Nanobody design against the iron-sulfur cluster assembly accessory protein HemY

The target is the iron-sulfur cluster assembly accessory protein HemY, or possibly one domain of it.

Target sequence: MLDQNFTITQNAEHKIKELLVTEAPESRFRIRVLGGGCSGFKYDYKFDSNLAKTDKFFADGLVVIDELSLTLLMNSILDYHEDLGGAGFIVKNPNTSAKCGCGNSFSI

The starting binder is a 113-residue nanobody: EVQLVESGGGVVQPGGSLRLSCVASRITVSRVRMAWYRQTPGNQRDWLATIFSGGLTSYADSVKGRFTVSRDNAKNTVYLQMNSLRPEDTALYYCRDLAYLYWGQGTLVTVSS

The site of interest on the target includes a helical face bearing Lys17, Leu20 and Val21, a loop from Pro25 to Ser27, strand residues Arg28, Phe57 and Leu62, and a second loop with Asp60 and Gly61. Numbering runs sequentially along each chain and follows no antibody scheme. All structures and effects on binding described here come from computational prediction, and none from laboratory measurement. Each trial mutates the incumbent, the best nanobody so far, and is compared with it.

Trial 1 combines R33I in CDR1, F52W in CDR2 and L98R in CDR3. The starting nanobody cannot be placed reliably on the target, so the old residues have no assignable partners. Predicted affinity is lower, and the mutations are dropped. The variant's placement is also uncertain, and no single change can be blamed.

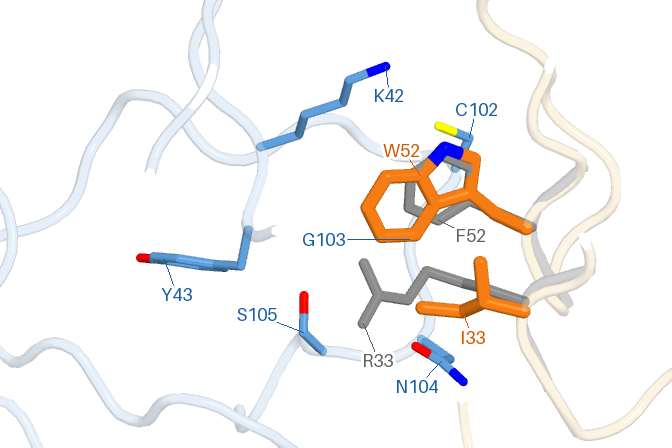
R33I and F52W near target Lys42, Tyr43 and Cys102 to Ser105, with the old binder laid onto the new pose, old side chains in gray, new ones in orange and target residues in blue. Here and below, any dashes link polar atoms that lie close in one sampled model; only those that persist from model to model count as bonds in the text.

Trial 2 makes F52M alone, exchanging an aromatic ring with no defined partner for a flexible chain. This is expected to hurt, and Phe52 stays. The binding mode remains unresolved, so contacts offer no explanation.

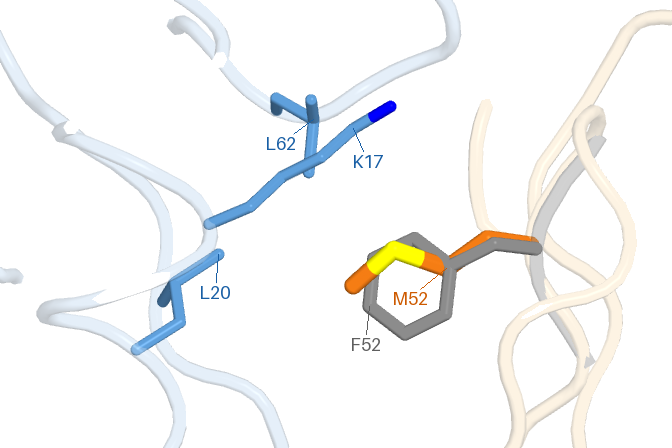
F52M near target Lys17, Leu20 and Leu62, with the old binder laid onto the new pose.

Trial 3 makes A99Y in CDR3, where the alanine likewise has no known contacts. The variant is far superior by the score and becomes the incumbent. A defined complex now appears, in which Tyr99 lies against the target's Phe57, Asp60 and Gly61 and hydrogen bonds through its backbone to target Arg28. The ring probably anchors the loop by covering a surface that a methyl group cannot span.

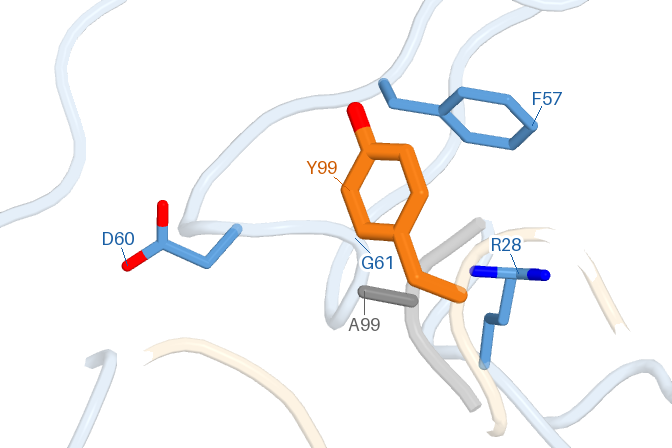
A99Y with target Arg28, Phe57, Asp60 and Gly61.

Trial 4 makes G54T in CDR2, where the glycine only grazes target Lys17. The mutation is predicted to destabilize the complex severely and is discarded. The nanobody loses its defined placement. Threonine's branch next to the backbone may suit this loop poorly, though the contacts do not show a cause.

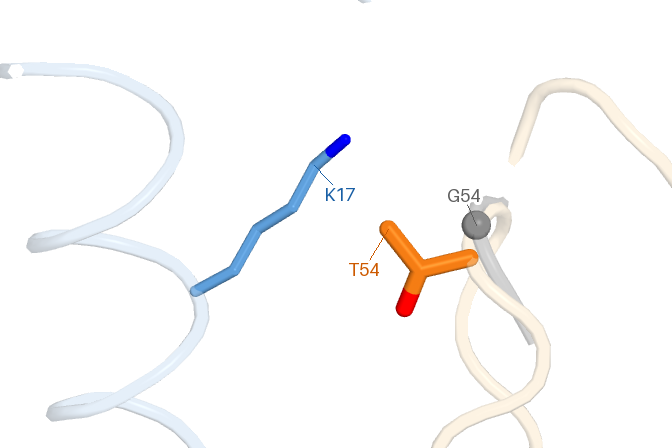
G54T with target Lys17.

Trial 5 makes L56Y, replacing a CDR2 leucine that rests on Lys17 and Val21 of the target helix. Predicted affinity is much lower, so Leu56 is retained. No reliable complex emerges. Perhaps the longer, rigid ring cannot be accommodated with CDR2 seated as it is in this incumbent.

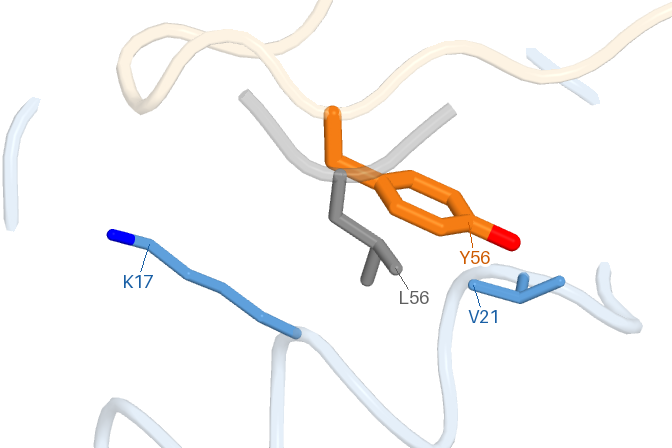
L56Y with target Lys17 and Val21.

Trial 6 tests L98R by itself. Leu98 touches target Pro25, and its backbone hydrogen bonds to target Arg28. The change is computed to be strongly unfavorable and is rejected. The placement again becomes uncertain, plausibly because a nonpolar contact has been traded for a positive charge near the target's own arginine.

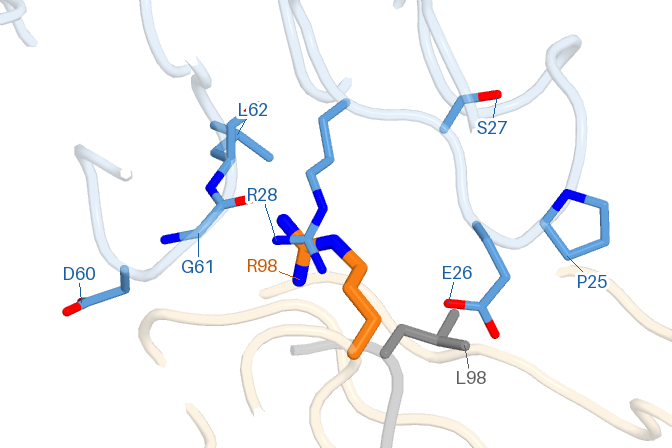
L98R with target Pro25 to Arg28 and Asp60 to Leu62.

Trial 7 makes G54W, putting the largest side chain where glycine just brushes target Lys17. This is expected to help, and the variant takes over as incumbent. The indole lies against Lys17, whose long aliphatic stem is a reasonable partner for a flat ring. Elsewhere, the nanobody's Phe52 loses its contact with that lysine, Ser53 loses its hydrogen bond to it, and Arg96 no longer rests against target Glu26. The new packing seems to outweigh these losses. Since tryptophan is accepted, size alone cannot explain the threonine result.

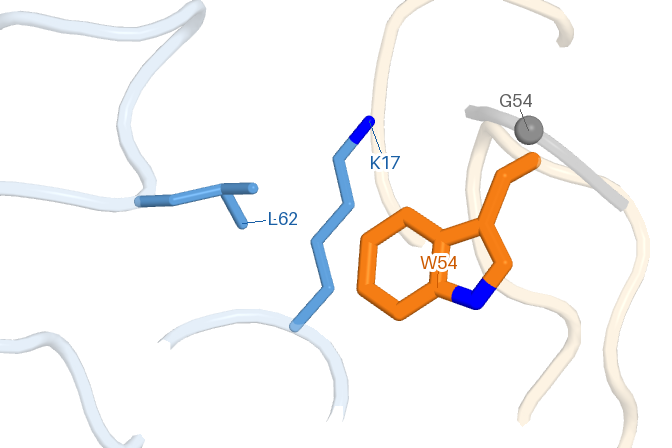
G54W with target Lys17 and Leu62.

Trial 8 makes V32I in CDR1, at a valine with no consistent target contact. Predicted affinity is essentially unchanged, and the incumbent stands. Isoleucine reaches just far enough to graze target Asp60, and an extra methylene probably has little to offer a carboxylate.

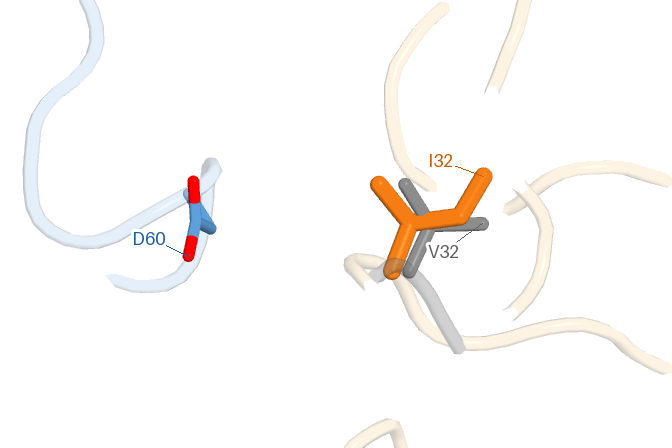
V32I with target Asp60.

Trial 9 makes L98G, removing the side chain that leans on target Pro25. The variant is far inferior by the score and is set aside. Gly98 makes a backbone hydrogen bond to target Arg28, and the nanobody's Tyr37 gains a hydrogen bond to target Glu26. However, its Arg33 loses both a hydrogen bond to the Pro25 backbone and contact with target Leu62, while its Phe52 leaves target Val21. Such scattered changes suggest that leucine helps set the seating of the whole nanobody.

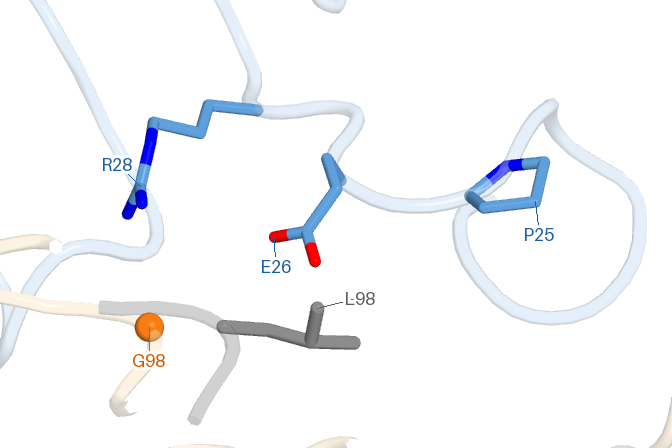
L98G with target Pro25, Glu26 and Arg28.

Trial 10 returns to L56Y, now with Trp54 present and the leucine touching only Val21 on the target. The mutation is computed to be about neutral and is not carried forward. Tyrosine keeps the Val21 contact, and the nanobody's Arg33 picks up target Leu20. The contrast with trial 5 suggests that Trp54 alters how CDR2 meets the helix enough for a ring to be tolerated at position 56.

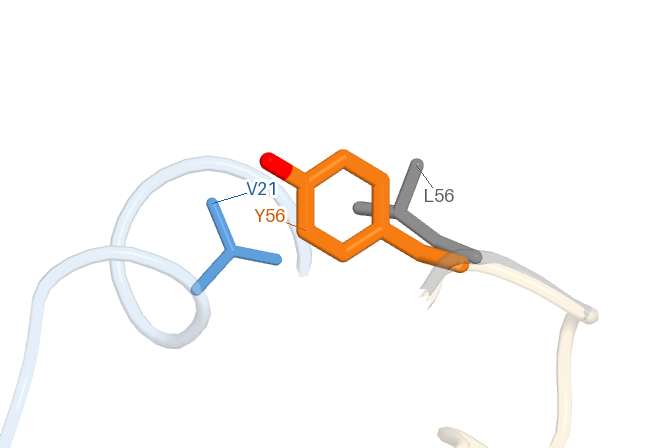
L56Y with target Val21.

Trial 11 makes L98V, shortening the side chain that meets target Pro25. It is predicted to destabilize the complex, so leucine stays. Valine sits against target Glu26 instead, with a backbone hydrogen bond to target Arg28. The nanobody's Tyr37 bonds to Glu26 and its Leu101 reaches target Leu51, but its Arg33 lets go of the Pro25 backbone and Leu62, and Tyr99 loses its bond to Arg28. The resemblance to the glycine variant suggests that a smaller residue here lets the interface slip.

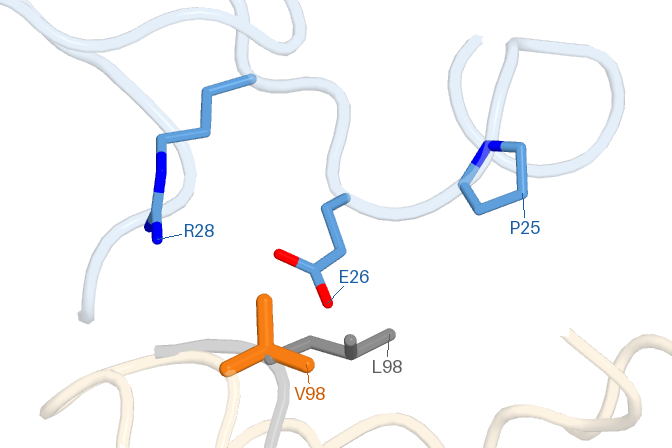
L98V with target Pro25, Glu26 and Arg28.

Trial 12 makes Y99W at the tyrosine that covers target Phe57, Asp60 and Gly61 and bonds through its backbone to target Arg28. This is expected to hurt a great deal, and Tyr99 is kept. The complex can no longer be modelled with confidence. The patch apparently accommodates a single ring better than the broader indole.

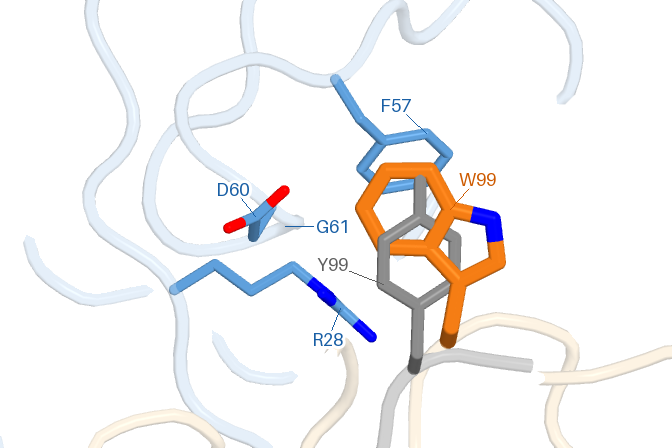
Y99W with target Arg28, Phe57, Asp60 and Gly61.

Trial 13 combines T28D in CDR1 with W54G and S58A in CDR2. The nanobody's Thr28 has no lasting target contact, Trp54 lies on target Lys17, and Ser58 only skims target Val21. Predicted affinity is higher, making this the new incumbent. Neither Asp28 nor the restored Gly54 holds a steady contact, but Ala58 settles against Val21, a natural pairing of nonpolar groups. The nanobody's Phe52 regains Lys17, and Ser53 hydrogen bonds to that lysine through both backbone and side chain, while Leu98 loses its contact with target Pro25. A better fit along the helix is a plausible reason, but the credit cannot be divided among the three mutations.

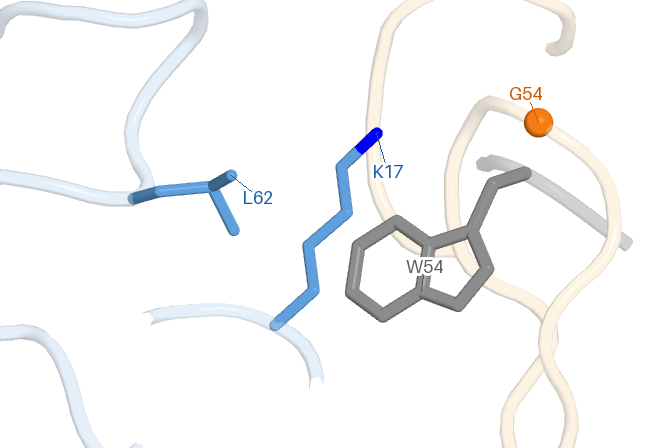
W54G with target Lys17 and Leu62.

Trial 14 makes R31E in CDR1, where the arginine lies against target Asp60 and forms a salt bridge with it. The reversal is computed to be highly unfavorable, and Arg31 remains. Glutamate puts a negative charge close to Asp60, most likely turning attraction into repulsion.

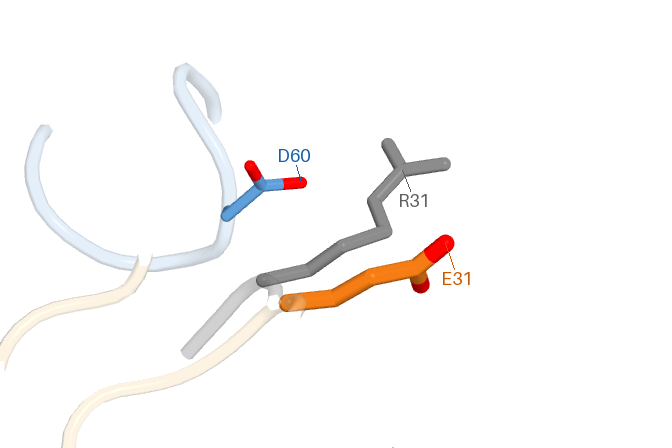
R31E with target Asp60.

Trial 15 combines F52L, L98M and Y99F. Phe52 spans target Lys17, Leu20 and Val21, both Leu98 and Tyr99 bond through their backbones to target Arg28, and Tyr99 also covers target Phe57, Asp60 and Gly61. The variant is inferior by the score, and none of its mutations is adopted. Leu52 keeps Lys17 and Leu20 but misses Val21, Met98 gives up the Arg28 bond and touches target Glu26, and the nanobody's Leu56 gains target Glu18. Phe99 preserves all of tyrosine's contacts. That casts suspicion on positions 52 and 98, although the missing hydroxyl cannot be cleared.

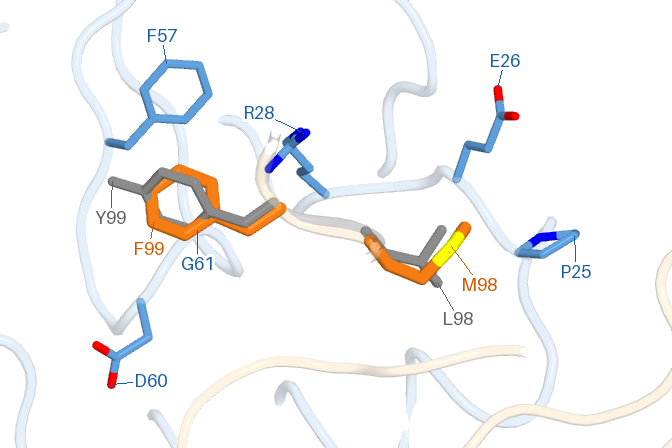
Y99F and L98M with target Pro25, Glu26, Arg28, Phe57, Asp60 and Gly61.

Trial 16 tries L98R in the present incumbent, where the leucine's one steady contact is its backbone hydrogen bond to target Arg28. Predicted affinity falls sharply, and the mutation is rejected. As in trial 6, the nanobody has no dependable placement. With no Pro25 contact to lose this time, arginine's charge or length is the likelier problem.

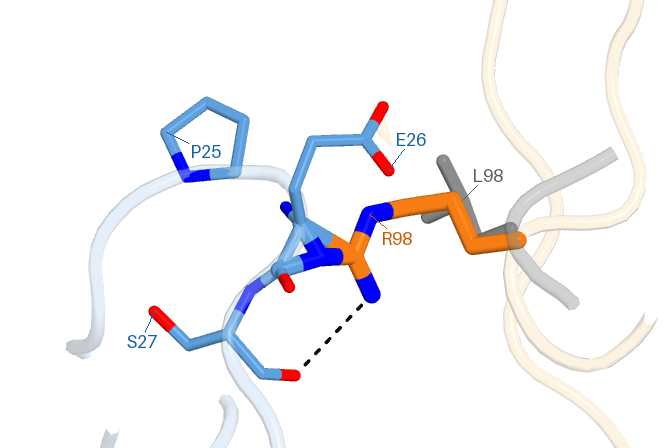
L98R with target Pro25, Glu26 and Ser27.

The best design overall comes from trial 13 and differs from the start by T28D, S58A and A99Y. It is far superior to the start by the score, though its predicted interface carries only moderate confidence.

Final sequence: EVQLVESGGGVVQPGGSLRLSCVASRIDVSRVRMAWYRQTPGNQRDWLATIFSGGLTAYADSVKGRFTVSRDNAKNTVYLQMNSLRPEDTALYYCRDLYYLYWGQGTLVTVSS

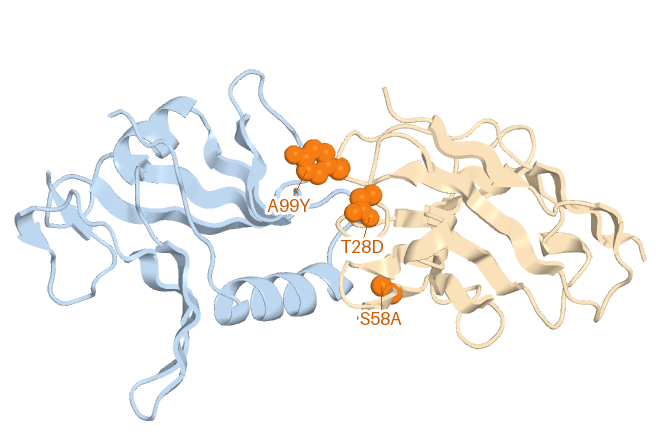
The final complex, with the target in pale blue, the binder in pale orange and side chains that differ from the start as orange spheres.

Against this target, the predictions favor a single aromatic ring at binder position 99, with tyrosine the best supported, covering target Phe57, Asp60 and Gly61. Beside it they favor leucine at 98, with the backbones of both residues bonding to target Arg28. They also favor a positive charge at binder position 31, opposite target Asp60. In the final model, the nanobody's Arg96 forms another salt bridge with target Glu26, and its Arg33 bonds to the backbone of target Pro25 and Ser27 and touches Leu62, despite lying near the positive Arg28. Its framework Trp47 rests on Pro25. None of these three positions is tested in isolation.

On the target helix, the favored arrangement is mostly nonpolar: binder Phe52 across Lys17, Leu20 and Val21, Leu56 on Lys17 and Val21, and Ala58 on Val21, with Ser53 supplying hydrogen bonds to Lys17. Binder position 54 can take glycine or tryptophan. The predictions argue against threonine at 54, glutamate at 31, alanine or tryptophan at 99, and arginine, glycine or valine at 98. Tyrosine at 56 is at best neutral, and how it fares depends on its neighbor at 54.